A glutamate sits midway along a target helix, with another acidic residue on one side and a patch of hydrophobic side chains on the other. The target is a ribbon-helix-helix domain antitoxin from a Eubacteriales toxin-antitoxin system, and the binder is a nanobody. Nothing here is measured at the bench: every structure and outcome is a computed prediction.

Target sequence: MLSKNVFIDGIERLVLEYKDKGFDMTKEKAEQWYSFMKNMSESEFNRKIDNCLMTCRRSPTMADVLDIKDNPNETQRPQIPYI

Starting nanobody: QVQLQESGGGLVQAGGSLRLSCAASGNVSSIRFMGWYRQAPGKERELVASIIKLGAINYADSVKGRFTISRDNAKNTVYLQMNSLKPEDTAVYYCAASTAPAFLLPGGPPSYMDYWGQGTQVTVSS

Co-folded model of the target and the binder:
Amino acid sequence: MLSKNVFIDGIERLVLEYKDKGFDMTKEKAEQWYSFMKNMSESEFNRKIDNCLMTCRRSPTMADVLDIKDNPNETQRPQIPYI
Amino acid sequence: QVQLQESGGGLVQAGGSLRLSCAASGNVSSIRFMGWYRQAPGKERELVASIIKLGAINYADSVKGRFTISRDNAKNTVYLQMNSLKPEDTAVYYCAASTAPAFLLPGGPPSYMDYWGQGTQVTVSS
């Protein structure tokens, strides 16, 4: 289970990078994000924050952080034998 | 459950320098914000400089370019290097800390601080 301390650390990293781009985090919004992210491992969560910081050029949504549709690691599937 | 201890205050002539230290002990891993505040006689306590867990720093306009906040994580200690001191810098200086997420503390209001040191007097003579 993701600890709230590690979760808050990640959100503060996003605020540091994206506040001047309109990223606004409230207590209520943070609680909602946590309810969707609380079952990640700490290493998985930190990787998703890292990926967002490396790829997202604007204020991220929760979907941008979760990278459900655009996860960079999905292009490295071991089952792509005929490129 | 956090204890804060200031040191380094004293009497100094205008134009001089002092370095304040704030040693934190106890549950220091919970701290997300540390700041230096000052209170001159008859005035309200005001934020002078702050540093958050991630390292972002903020200064009051009146001290920018003269004061530098820094942190030694191995010692759980925050420093305030005070250069080019003026008589109007005369105050009791307090170290304070908060466990709240930094995005909930815009401006570092004193009412949001969870822990305070006892204060150290800084007196700048002309």

Numbering runs sequentially along each chain, not by an antibody scheme. That glutamate is the target's Glu12. At the outset, the nanobody's CDR1 and CDR2 loops meet the acidic stretch around it, while CDR3 covers the hydrophobic patch. Each candidate makes one or two replacements in the incumbent, the best nanobody so far, and is compared with it.

## Position 102

Does alanine 102 to serine cost us any binding?

Prediction: No, it gains binding. This CDR3 residue hydrogen-bonds through its backbone to target Glu12 both before and after. A small hydroxyl plausibly suits an acidic neighbour, but no new contact explains the gain. Ser102 joins the incumbent.

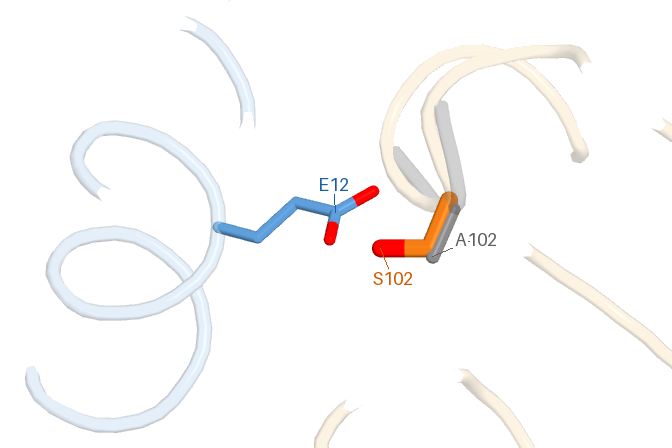
Alanine 102 to serine beside target Glu12, with the old side chain gray, the new one orange and the target's residues blue. Throughout, dashed lines are the polar contacts of just the one model drawn; the text follows the consensus of the predictions, so the two can differ.

## Positions 32 and 103

Is there any benefit from arginine 32 to valine with phenylalanine 103 to tyrosine?

Prediction: None; the pair is a serious liability, leaving no reliable bound structure. In CDR1, Arg32 forms salt bridges with target Asp9 and Glu12, hydrogen-bonds to Asn5 and touches Ile8. In CDR3, Phe103 nestles among target Ile11, Glu12, Val15, Met25 and Ala30. Valine removes a charge and tyrosine adds a hydroxyl, so either could contribute.

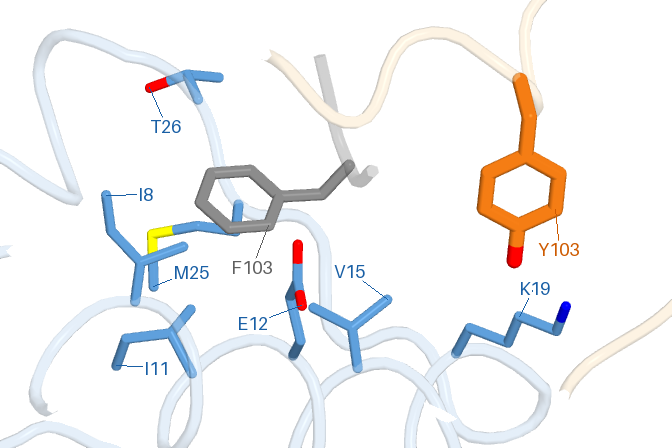
Phenylalanine 103 to tyrosine, overlaid on the earlier pose near target Ile11, Val15 and Met25.

## Position 52

What is the effect of isoleucine 52 to threonine?

Prediction: Neutral. Neither side chain at this CDR2 position keeps steady contact with the target, which may be why the added polarity matters little. Ile52 stays.

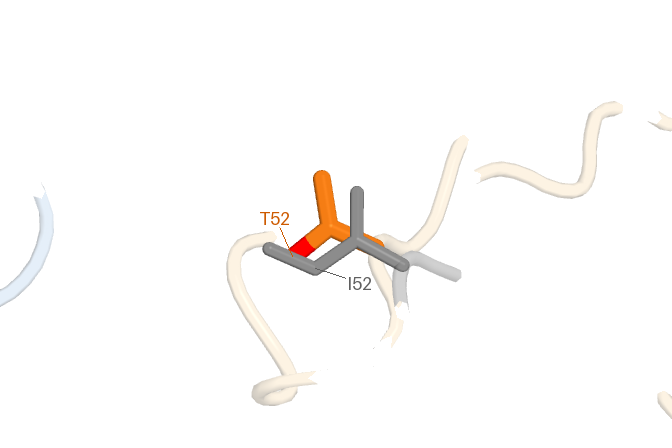
Isoleucine 52 to threonine, with no target residue close enough to draw.

## Position 102 again

Does serine 102 to histidine outperform the incumbent?

Prediction: No, it underperforms. The backbone bond to target Glu12 survives, but the ring adds no contact and may be awkward to fit so near the helix.

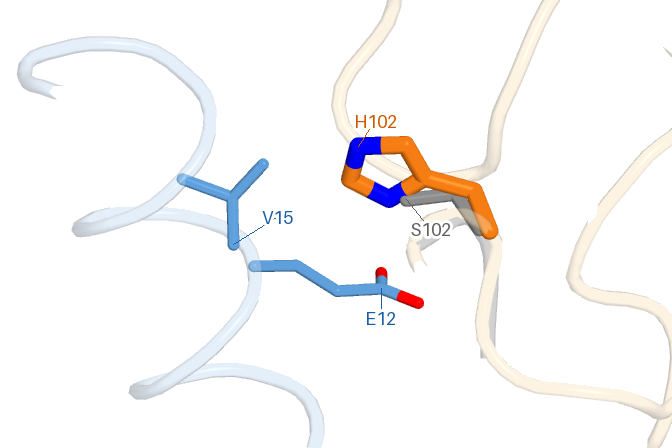
Serine 102 to histidine near target Glu12 and Val15.

## Position 32

How does binding shift, if at all, with arginine 32 to glutamine?

Prediction: Sharply downward, and the complex becomes uncertain. Glutamine can hydrogen-bond, but it is shorter and uncharged, so it cannot form arginine's salt bridges to target Asp9 and Glu12. Polarity alone seems insufficient here.

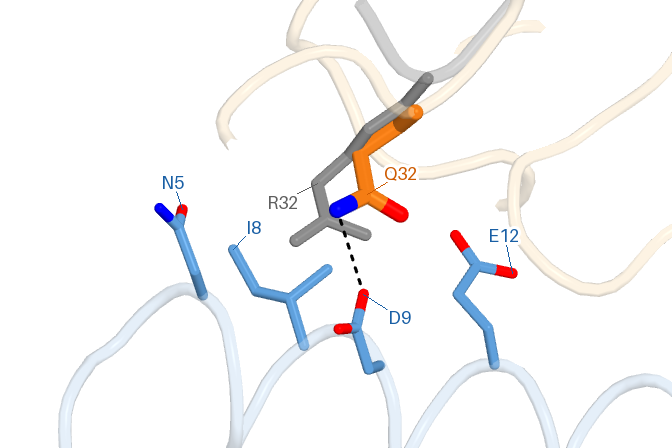
Arginine 32 to glutamine facing target Asn5, Ile8, Asp9 and Glu12.

## Position 103

Does phenylalanine 103 to leucine sacrifice binding strength?

Prediction: Yes, a great deal, and the nanobody finds no dependable placement. Leucine is hydrophobic too, but probably lacks the reach and flat face to span target Ile11, Val15, Met25 and Ala30.

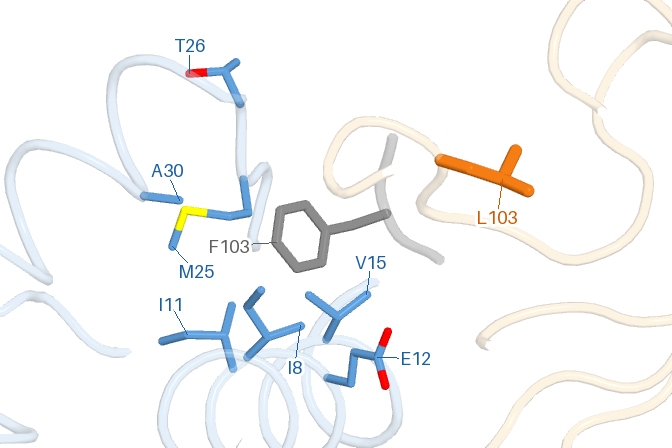
Phenylalanine 103 to leucine, overlaid on the earlier pose among target Ile11, Val15, Met25 and Ala30.

## Positions 34 and 54

Do methionine 34 to valine and leucine 54 to isoleucine cost us anything?

Prediction: No, binding improves. Position 34 in CDR1 has no steady target contact either way. In CDR2, Ile54 keeps target Glu12 and Arg13 but trades Leu16 for Asp9. The nanobody's Lys53 now rests against Asp9 and its Ala56 against Leu16, while Arg32 loses its bond to the Asn5 backbone.

CDR2 may be sitting more snugly, though neither replacement can take sole credit. Both are carried forward.

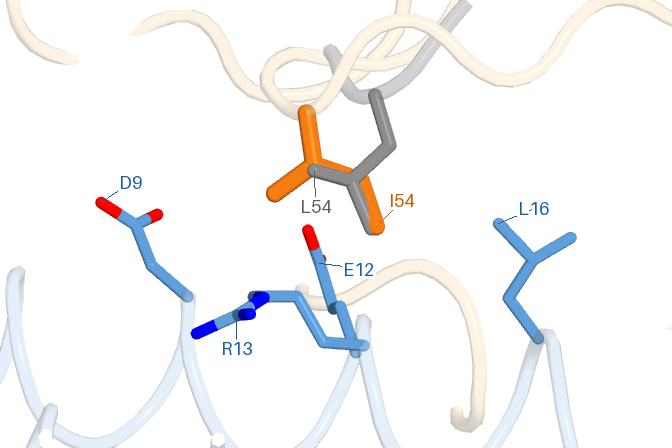
Leucine 54 to isoleucine beside target Asp9, Glu12, Arg13 and Leu16.

## Positions 29 and 56

Does binding benefit from serine 29 to histidine with alanine 56 to tryptophan?

Prediction: No, it suffers badly. Ser29 in CDR1 grazes target Asn5, whereas histidine makes no steady contact. Trp56 meets target Leu16 just as alanine does, so its bulk finds no new partner. Crowding is possible, but the contacts don't explain a loss this large.

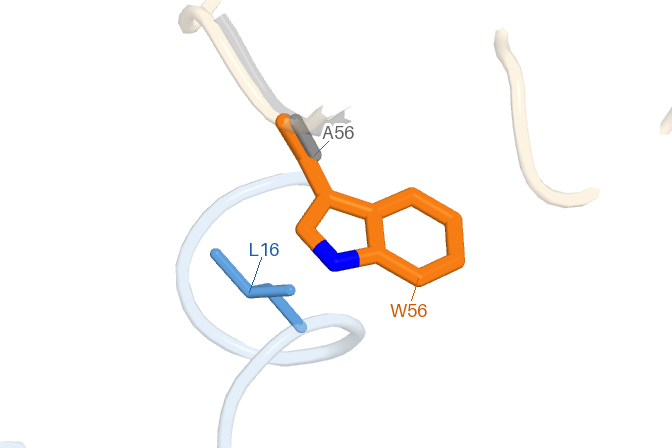
Alanine 56 to tryptophan next to target Leu16.

## Positions 103 and 104

What is the effect of phenylalanine 103 to isoleucine with leucine 104 to isoleucine?

Prediction: Strongly negative, with no trustworthy complex. Leu104 ordinarily lies against target Lys27, beside the patch that Phe103 fills. Given leucine's result at 103, losing the aromatic ring is the likelier cause.

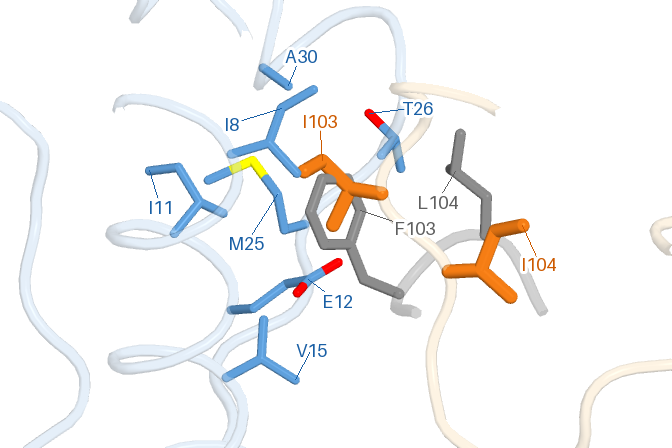
Phenylalanine 103 and leucine 104, each to isoleucine, near target Ile11, Val15, Met25 and Thr26.

## Positions 102 and 103

Does serine 102 to leucine with phenylalanine 103 to tyrosine beat the incumbent?

Prediction: No, it falls short. Leu102 keeps the backbone bond and leans on target Glu12, Val15 and Leu16, while the nanobody's Ile52 and Ile54 also reach Leu16. Tyr103 stays in the hydrophobic patch, exchanging target Glu12 for Thr26.

More contact need not mean a better fit. Still, tyrosine can dock here, which points toward losing Arg32 as the larger problem in the earlier valine and tyrosine candidate.

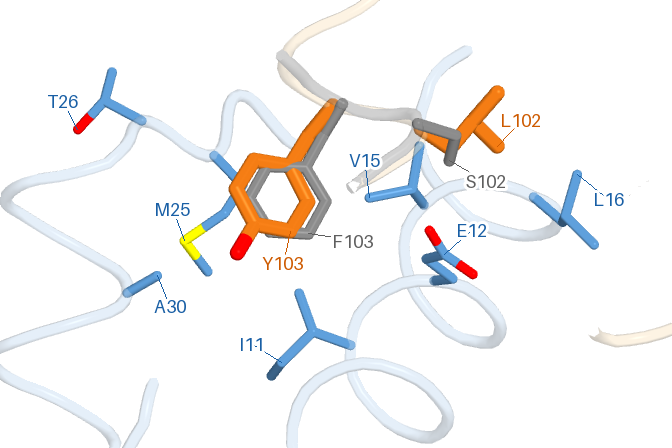
Serine 102 to leucine and phenylalanine 103 to tyrosine against target Glu12, Val15, Leu16 and Met25.

## Position 101

Which way, if any, does proline 101 to histidine move binding?

Prediction: Steeply downward, and the docking becomes unreliable. Pro101 sits against target Ile8, and its rigid ring may also shape CDR3 for the residues that follow. Histidine is larger, more polar and offers no such restraint.

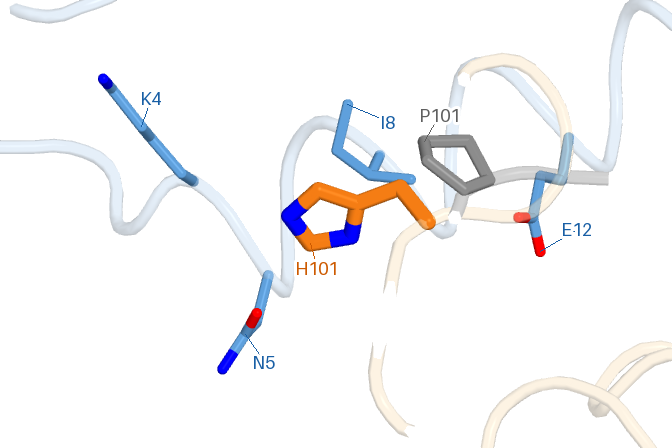
Proline 101 to histidine near target Lys4, Asn5, Ile8 and Glu12.

## Positions 54 and 103

Do isoleucine 54 to leucine and phenylalanine 103 to tryptophan give up strength?

Prediction: Yes, strength is sacrificed. Trp103 extends to target Ile8 and Thr26, and Ser102 gains a hydrogen bond to Glu12. However, Arg32 loses its salt bridge to Glu12. Leu54 swaps target Asp9 for Leu16, and the nanobody's Lys53 and Ala56 lose their packing.

The bigger ring may displace its neighbours, but the return to Leu54 could also be responsible.

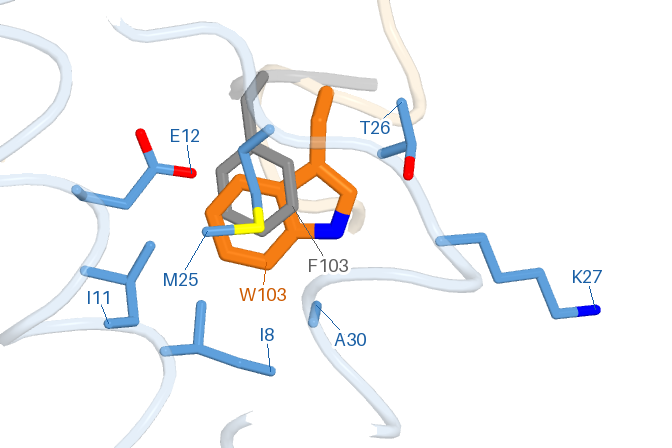
Phenylalanine 103 to tryptophan among target Ile8, Ile11, Glu12, Met25 and Thr26.

## Positions 52 and 56

Is there a cost to isoleucine 52 to leucine with alanine 56 to aspartate?

Prediction: Yes, binding is lost. Position 52 gives up a faint touch on target Glu12. Ile54 moves from target Asp9 to Leu16, and Arg32 regains the Asn5 backbone. Asp56 places a negative charge against hydrophobic Leu16, a plausible mismatch, though it isn't tested alone.

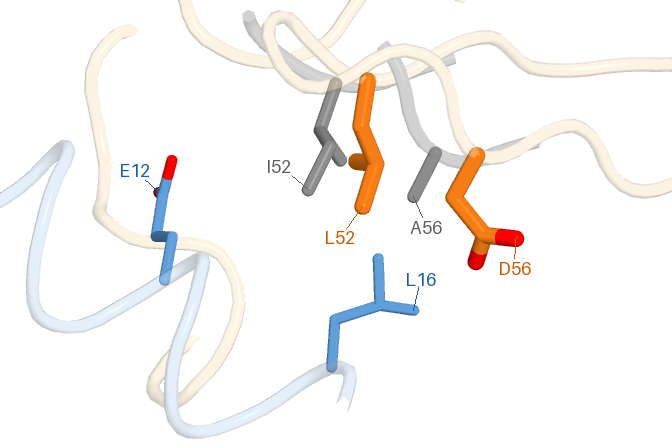
Isoleucine 52 to leucine and alanine 56 to aspartate near target Glu12 and Leu16.

## Positions 54 and 102

Is anything gained from isoleucine 54 to proline with serine 102 to aspartate?

Prediction: Nothing; this is a major liability, with no convincing bound arrangement. Proline could distort CDR2 where it lies along target Asp9, Glu12 and Arg13. Aspartate brings a like charge close to Glu12. Either might be enough.

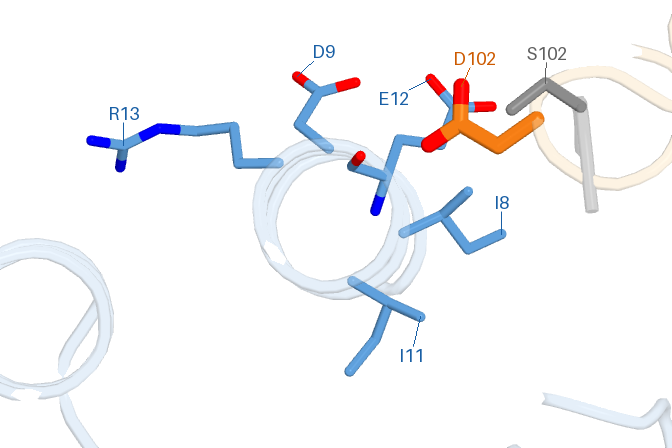
Serine 102 to aspartate, overlaid on the earlier pose near target Asp9 and Glu12.

## Another look at position 102

What does serine 102 to alanine do?

Prediction: Neutral. The backbone bond to target Glu12 persists. Serine's earlier advantage doesn't reappear alongside Val34 and Ile54, suggesting that small size matters more than the hydroxyl. Ser102 stays.

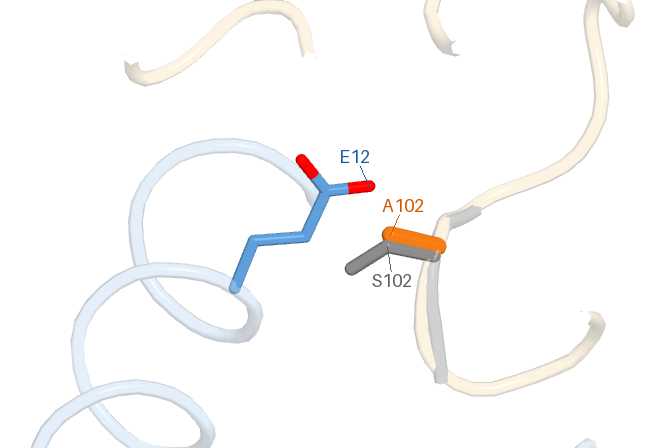
Serine 102 to alanine beside target Glu12.

## Positions 56 and 104

Does alanine 56 to glycine with leucine 104 to isoleucine outperform the incumbent?

Prediction: No, they perform alike. Gly56 only brushes target Leu16, and Ile104 only brushes Lys27. Meanwhile Ile54 reaches target Leu16, Phe103 reaches Thr26 and Arg32 recovers the Asn5 backbone. Gains and losses may cancel, and neither replacement is kept.

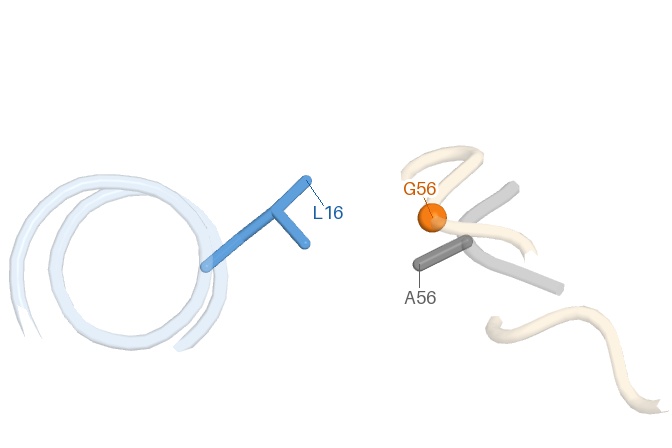
Alanine 56 to glycine next to target Leu16.

## Positions 102 and 104

How does binding respond to serine 102 to asparagine with leucine 104 to tryptophan?

Prediction: It shifts far downward. Asn102 keeps the backbone bond and presses against target Glu12, while Trp104 still meets Lys27. Both are bulkier and may strain CDR3, but the contacts leave the size of the drop unexplained.

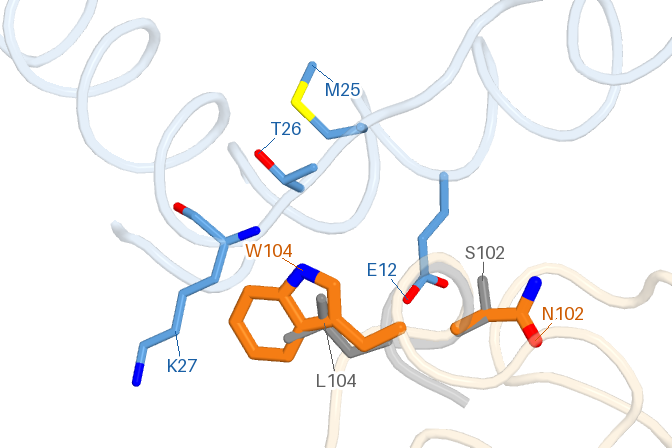
Serine 102 to asparagine and leucine 104 to tryptophan near target Glu12, Met25, Thr26 and Lys27.

## Positions 56 and 105

Do alanine 56 to glycine and leucine 105 to isoleucine sacrifice strength?

Prediction: No, strength improves. Gly56 again eases away from target Leu16 as Ile54 picks it up, and Arg32 regains the Asn5 backbone. Leu104, retained this time, adds target Thr26. Position 105 has no steady target contact before or after, so any effect is probably through the shape of CDR3. Neither replacement is isolated, and both are kept.

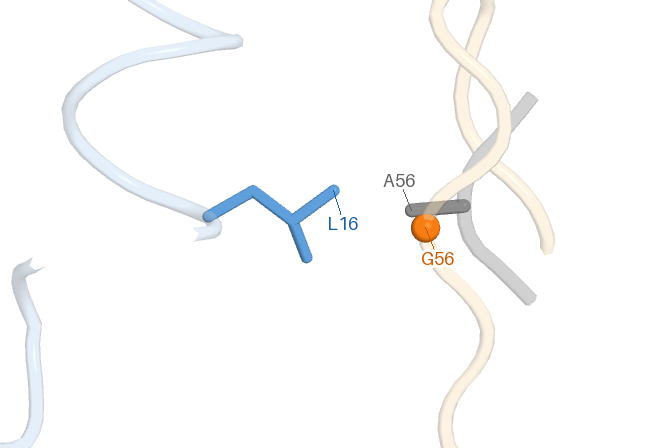
Alanine 56 to glycine beside target Leu16.

## What the target wants

This last candidate is the best overall, carrying Val34, Ile54, Gly56, Ser102 and Ile105. It is predicted to bind far better than the start, although the modelled interface is only moderately confident.

Final nanobody: QVQLQESGGGLVQAGGSLRLSCAASGNVSSIRFVGWYRQAPGKERELVASIIKIGGINYADSVKGRFTISRDNAKNTVYLQMNSLKPEDTAVYYCAASTAPSFLIPGGPPSYMDYWGQGTQVTVSS

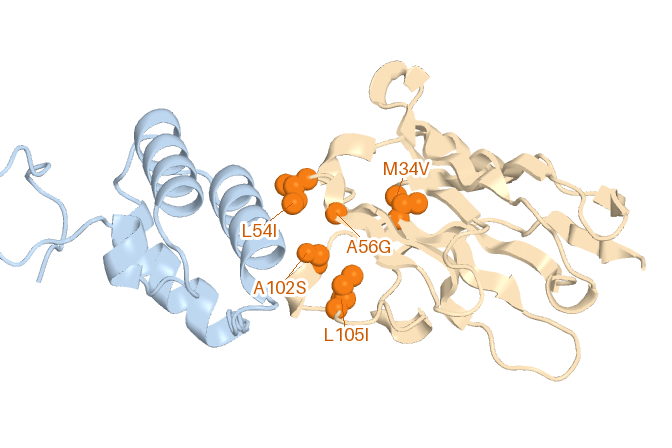
The final complex, with the target pale blue, the nanobody pale orange and side chains that differ from the start as orange spheres.

The predictions favor a long, positive side chain, Arg32, bridging target Asp9 and Glu12, and a phenylalanine at 103 filling the patch of target Ile11, Val15, Met25 and Ala30. They favor Pro101 against target Ile8, and a small serine or alanine at 102, whose backbone bonds to Glu12.

Around that core, the best design lays Ile54 along the helix, keeps position 56 tiny and sets Leu104 against target Thr26 and Lys27. Its Lys53 pairs with target Asp9, though that lysine is never varied.

The replacements to avoid are those that remove Arg32's charge, Pro101's ring or Phe103's aromatic ring. Candidates with larger rings at 103, extra bulk at 56, 102 or 104, or aspartate at 56 or 102 also fare worse, mostly in pairs that blur the blame. The predictions favor preserving the anchors and making small adjustments around them.